Student: The target is (d)CMP kinase from Methylococcales: MKHIIALSGDIGGGKSSVATALKALTSYEIIGTGTIQRAIAQKRGLTTLELNKISATDRSIDDEIDNYVIELGKTSDKLIIDSRLAWHFIPTAFKVFLSVNPLIGAERVFNAARSDEHNPSLEKTLENNAKRQALEHERFHKLYNITLRDFSNYDLVVDTSEIAPELIAQQIKDRFEQWLLS
The starting design is a 64-residue minibinder: MKLKGEFESEEEAREFLEAAEWAIEEFRKRGRPEQAELLAQAVRNYLASGDDDILFDTFFILFR

Predicted structure:
Amino acid sequence: MKHIIALSGDIGGGKSSVATALKALTSYEIIGTGTIQRAIAQKRGLTTLELNKISATDRSIDDEIDNYVIELGKTSDKLIIDSRLAWHFIPTAFKVFLSVNPLIGAERVFNAARSDEHNPSLEKTLENNAKRQALEHERFHKLYNITLRDFSNYDLVVDTSEIAPELIAQQIKDRFEQWLLS
Amino acid sequence: MKLKGEFESEEEAREFLEAAEWAIEEFRKRGRPEQAELLAQAVRNYLASGDDDILFDTFFILFR
Repeated sequence: MKHIIALSGDIGGGKSSVATALKALTSYEIIGTGTIQRAIAQKRGLTTLELNKISATDRSIDDEIDNYVIELGKTSDKLIIDSRLAWHFIPTAFKVFLSVNPLIGAERVFNAARSDEHNPSLEKTLENNAKRQALEHERFHKLYNITLRDFSNYDLVVDTSEIAPELIAQQIKDRFEQWLLS
Repeated sequence: MKLKGEFESEEEAREFLEAAEWAIEEFRKRGRPEQAELLAQAVRNYLASGDDDILFDTFFILFR
């Protein structure tokens, strides 16, 4: 069995911080969306700019990204995959959803950009997060016939609203180790 | 802001942000101002915090 942890979650749920803390505990490699895009761009001999322009008009890039994730599940081991659909493409992975209260998620996003004079208000940030989540729901349902926030998709759902990333990562590691034994 | 997330260099981050700026213009040209605003917000958040999680996820969704 390949040891793969797939992270998904809400906007502002701390997915990147949790992945970093989990790497510190497990020594697993983090593979994120940027890593996948770099690999595809390199394979095609393209810059990131060129790849992104092509992907706006050519759906084959989306398929290539999805196939890359599928192949990771077959060929690699000891990974933390920080890509929101990895749970779907690697059904044998340990699947984790990081949930957050929408207002707390918006506060995290807003406060991270507090020093920027062009930063939208907290209220606008909350509204934009909800719009992004709604668009995401529609697109993933249309493209893959899935619902991201159907918690039956996951082996573990963690509410991150009031818990530090390091403690969340420890919970994930402990539950992953139990899951491996089952 | 400090470089965070998956970018391996400031040059890589600048290249990706150039792609994001191009995409924002494309959404506006195509009559999709809501998508342009969401991406613009993600860019501003990255520039202020160095956290690329929202930036990559936004790109991932908007072009599918």
Where do they meet?

Tutor: The binder's three helices face a broad, largely helical site, with basic target residues such as K15, R38 and R132, acidic D62 and D66, and hydrophobic V109 and F140. All structures and binding changes here are computed, not measured. Each candidate is compared with the template, the best design so far.

Student: Assume I61->K is introduced in binder helix 3. Is binding predicted to drop?

Tutor: No, it's predicted to stay level. I61 rests against target L135, E136 and F140. Lysine keeps F140 and gains a salt bridge to D66 and a hydrogen bond to Y144, perhaps just offsetting the lost packing. I61 stays.

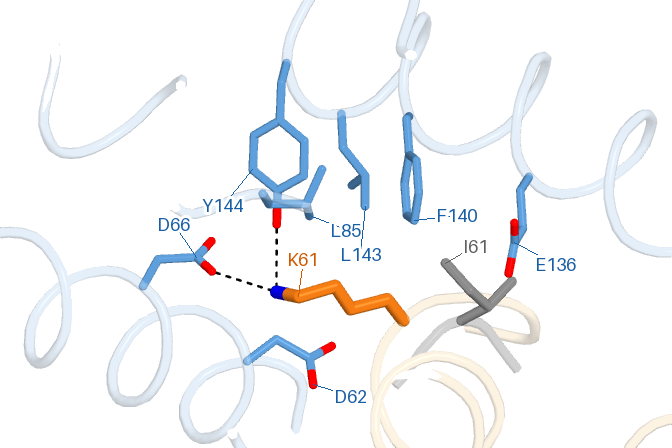
Binder I61->K, old side chain gray and new orange, with target D66, F140 and Y144 in blue. Only one of the repeated predictions is pictured each time, with dashes for its possible hydrogen bonds; the text counts only contacts that most of the models share.

Student: Does the candidate with D53->E and F63->T, both in helix 3, bind less well than the template?

Tutor: No, it's predicted to bind better. Binder position 53 loses its salt bridge to target K15, but also its unfavorable closeness to acidic D82. Threonine touches target A56, as phenylalanine did. Neither mutation can be credited alone, and both enter the template.

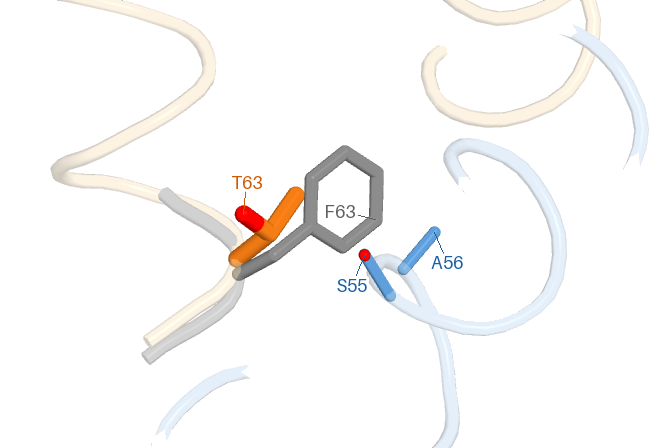
Binder F63->T beside target S55 and A56.

Student: How would R64->P, at the binder's tip, change engagement?

Tutor: Predicted engagement is about unchanged. Arginine forms a salt bridge with target D66 and a hydrogen bond with Y144. Proline gives up both and settles against A56, T57 and D58, which may compensate. R64 stays.

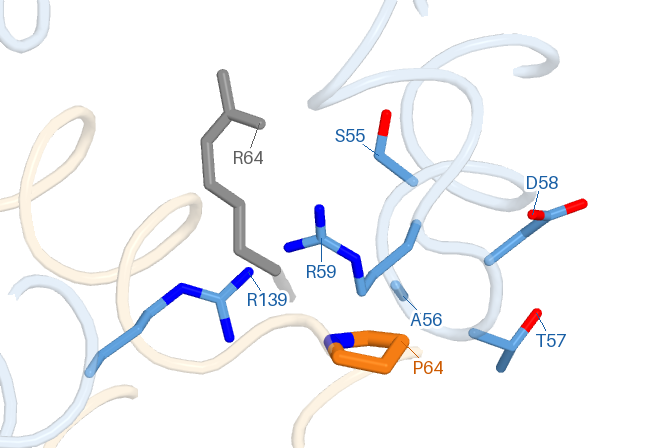
Binder R64->P near target A56, T57 and D58, with the old binder laid onto the new pose.

Student: Does S49->V, in helix 2, strengthen the binder's hold?

Tutor: No, predicted binding gets weaker, so S49 stays. Both residues touch target A112 and A113. Branched valine may fit poorly there, and binder Q41 loses its hydrogen bond to target N128, but that loss alone is no clear explanation.

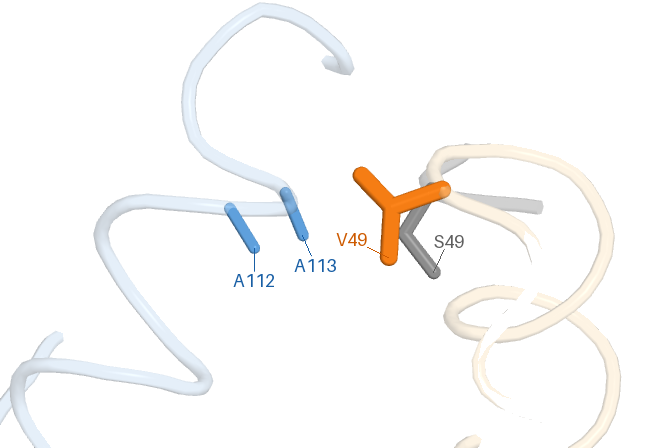
Binder S49->V beside target A112 and A113.

Student: Assume Q35->H is introduced in helix 2. Is binding predicted to drop?

Tutor: No, it should stay level. Either side chain only grazes target L135, so this position probably contributes little. The template keeps Q35.

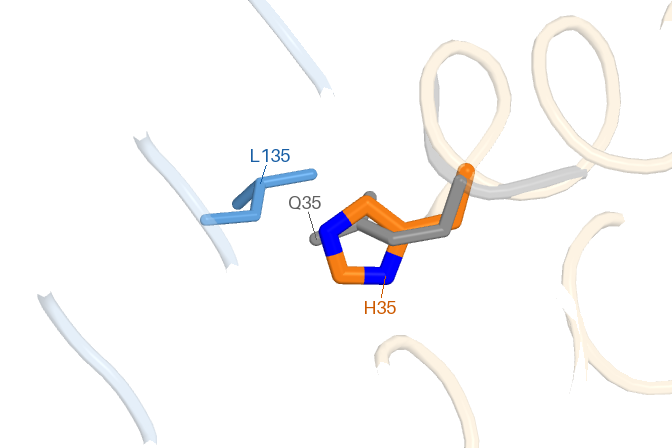
Binder Q35->H near target L135.

Student: Does the F60->W candidate, changed in helix 3, bind less well?

Tutor: No, about as well in the prediction. Phenylalanine leans on target F140, and the larger tryptophan also reaches T33, I65 and L85. Contacts with target N52, T57 and N128 disappear elsewhere, possibly canceling the gain. F60 stays.

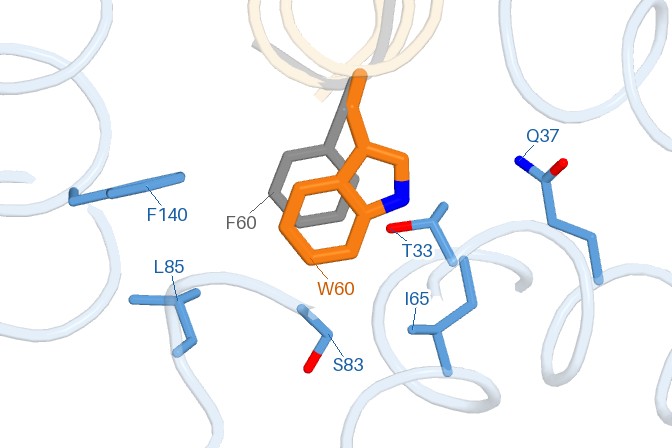
Binder F60->W among target T33, I65, L85 and F140.

Student: How would T63->V change engagement?

Tutor: Computed engagement stays about the same. Valine resembles threonine in shape and meets the same target A56, suggesting the hydroxyl is dispensable. T63 remains.

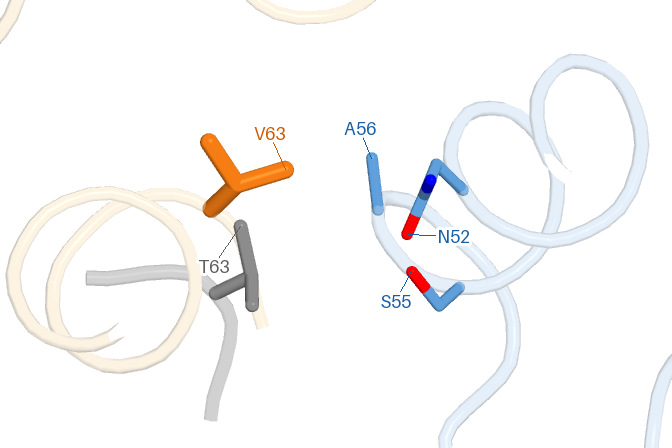
Binder T63->V near target N52, S55 and A56.

Student: Do S49->M and R64->K together strengthen the hold?

Tutor: No, predicted binding gets far weaker, and both are discarded. Methionine still meets target A112 and A113, while lysine loses arginine's bonds to D66 and Y144. Proline lost those without penalty, and valine at 49 hurt, so I suspect crowding at binder position 49. This pair cannot settle it, though.

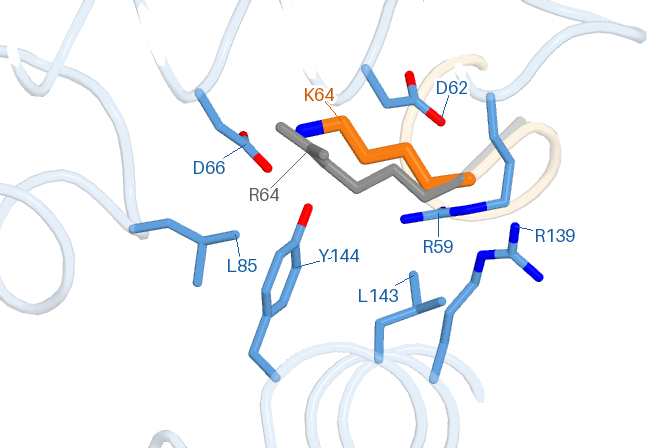
Binder R64->K near target D62, D66, R139 and Y144.

Student: Assume F60->Q is introduced. Is binding predicted to drop?

Tutor: No, it's predicted to hold steady. Glutamine gives up the contact with target F140 and merely brushes T33. With tryptophan also neutral, aromatic packing here seems not to be decisive. F60 is retained.

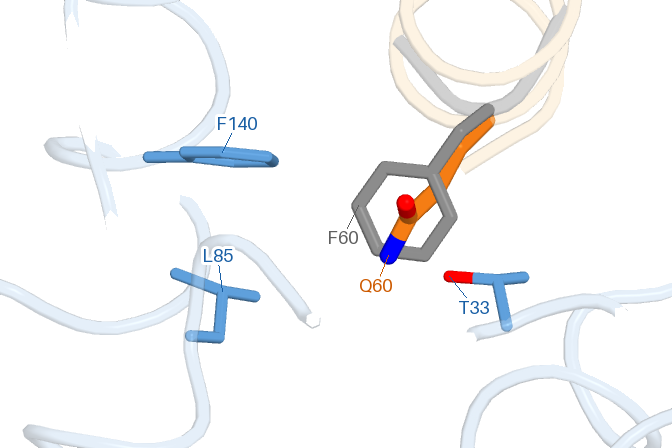
Binder F60->Q near target T33, L85 and F140.

Student: Does the N45->H candidate, changed in helix 2, bind less well?

Tutor: No, it's modelled to bind better. Asparagine hardly reaches target V109 and A113. Histidine lies against V109 and hydrogen-bonds to its backbone, so its polar ring plausibly supplies both fit and bonding. Binder E53 also gains a salt bridge to target K15. H45 joins the template.

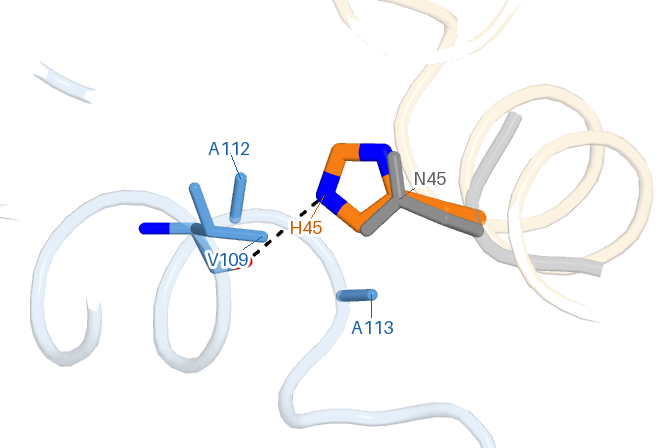
Binder N45->H beside target V109, A112 and A113.

Student: How would R64->P change engagement in this new template?

Tutor: Predicted engagement again stays about level. Proline trades the bonds to target D66 and Y144 for contact with A56 and T57, and removes a positive charge near target R59. These effects may balance, and R64 stays.

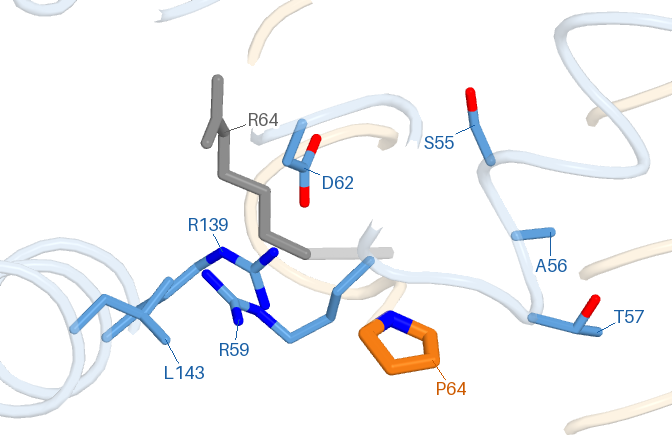
Binder R64->P near target A56, T57, R59 and R139.

Student: Does Q41->D, in helix 2, strengthen the hold?

Tutor: Yes, it strengthens predicted binding. Glutamine hydrogen-bonds to target N128. Aspartate keeps that bond and adds a salt bridge to target R132, which neutral glutamine cannot make. That charge pairing is the likely benefit, and D41 is carried forward.

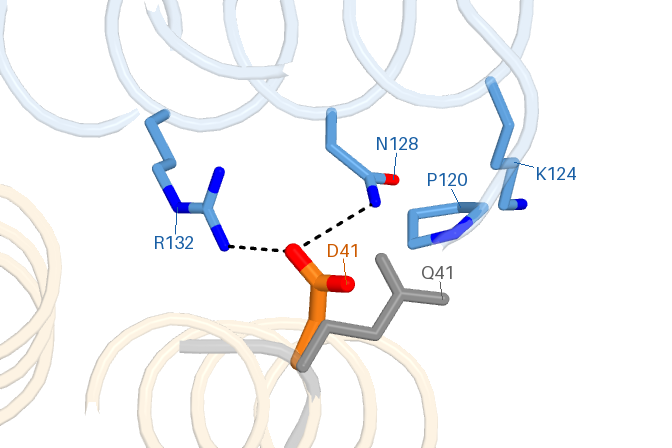
Binder Q41->D beside target N128 and R132.

Student: Assume R64->P is introduced with D41 present. Is binding predicted to drop?

Tutor: No, it's predicted to stay level. Proline lies along target A56 through R59. Even the backbone hydrogen bond to target R139 goes, suggesting that it too is dispensable. The template is unchanged.

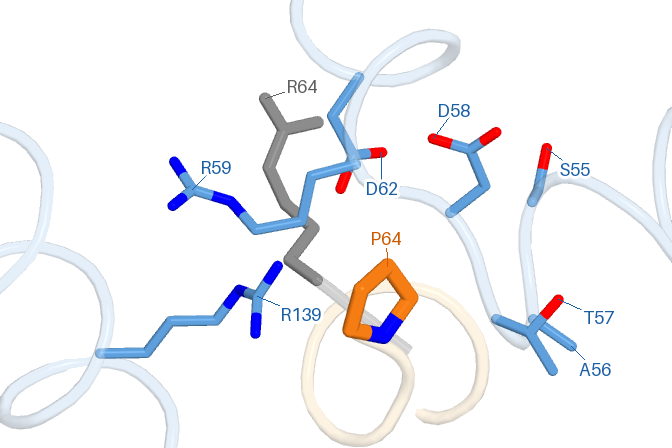
Binder R64->P along target A56 through R59, with the old binder laid onto the new pose.

Student: Does the candidate combining R64->P with E6->Q, in an early loop, bind less well?

Tutor: No, it's expected to bind about as well. Glutamine keeps glutamate's hydrogen bonds to the backbone of target T33 and G34 while removing a negative charge near D82. Proline again swaps D66 and Y144 for the surface around T57. Since proline alone is neutral, the charge at binder position 6 probably matters little. Neither is kept.

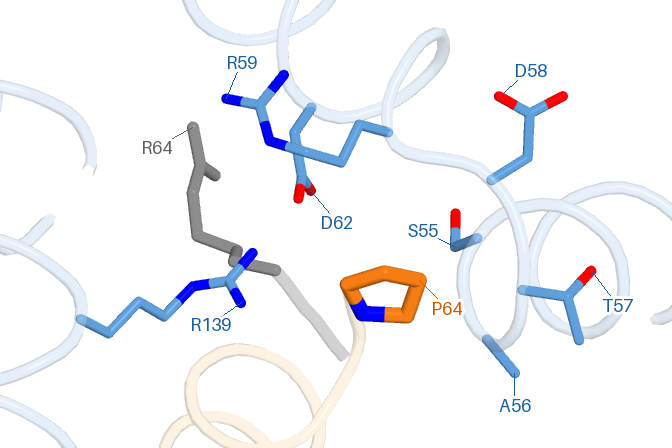
Binder R64->P near target A56, T57, D58 and R139.

Student: How would I54->L, in helix 3, change engagement?

Tutor: It strengthens predicted engagement. Isoleucine only skims target I11, V109 and R132. Leucine, branching farther from the backbone, nestles against R132, probably a better fit. Binder E53 also gains a hydrogen bond to the backbone of target S16. L54 is kept.

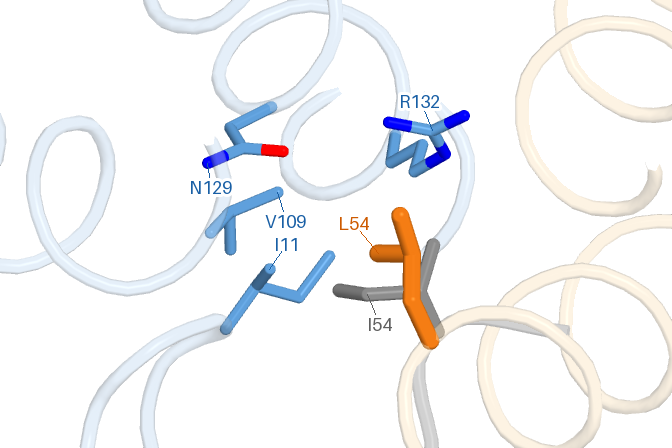
Binder I54->L among target I11, V109 and R132.

Student: Which design comes out best overall?

Tutor: The one carrying Q41->D, N45->H, D53->E, I54->L and F63->T: MKLKGEFESEEEAREFLEAAEWAIEEFRKRGRPEQAELLADAVRHYLASGDDELLFDTFFILTR
It is predicted to bind far better than the start, with a confidently modelled interface.

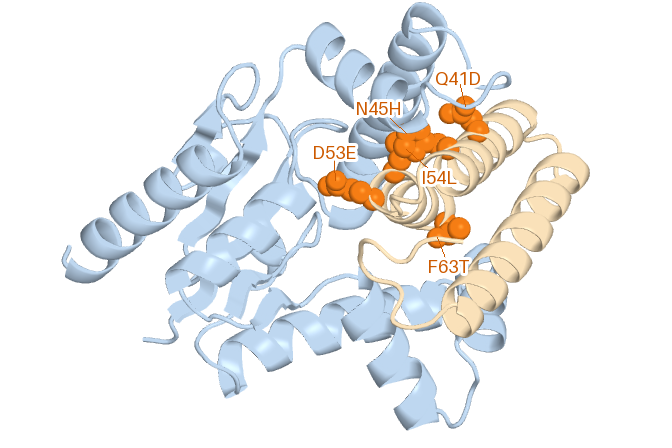
The final complex, target pale blue and binder pale orange, with side chains that differ from the start as orange spheres.

Student: So what does this target want from a binder?

Tutor: The predictions favor surrounding target R132 with an acid at binder position 41, which also bonds to target N128, and a leucine at 54. They favor histidine at 45, reaching the backbone of target V109, and E53 with T63, supported only as a pair.

In the final model, binder E8 and E12 also pair with target R38, and binder D57 with target R84, while binder W22 covers target K53, A56 and T57. Those positions were never varied. Binder positions 6, 35, 60, 61 and 64 tolerate substitutions, but added contacts at 60 and 61 bring no predicted gain. Against target A112 and A113, the predictions favor small serine at binder position 49: avoid valine there, and treat methionine as suspect.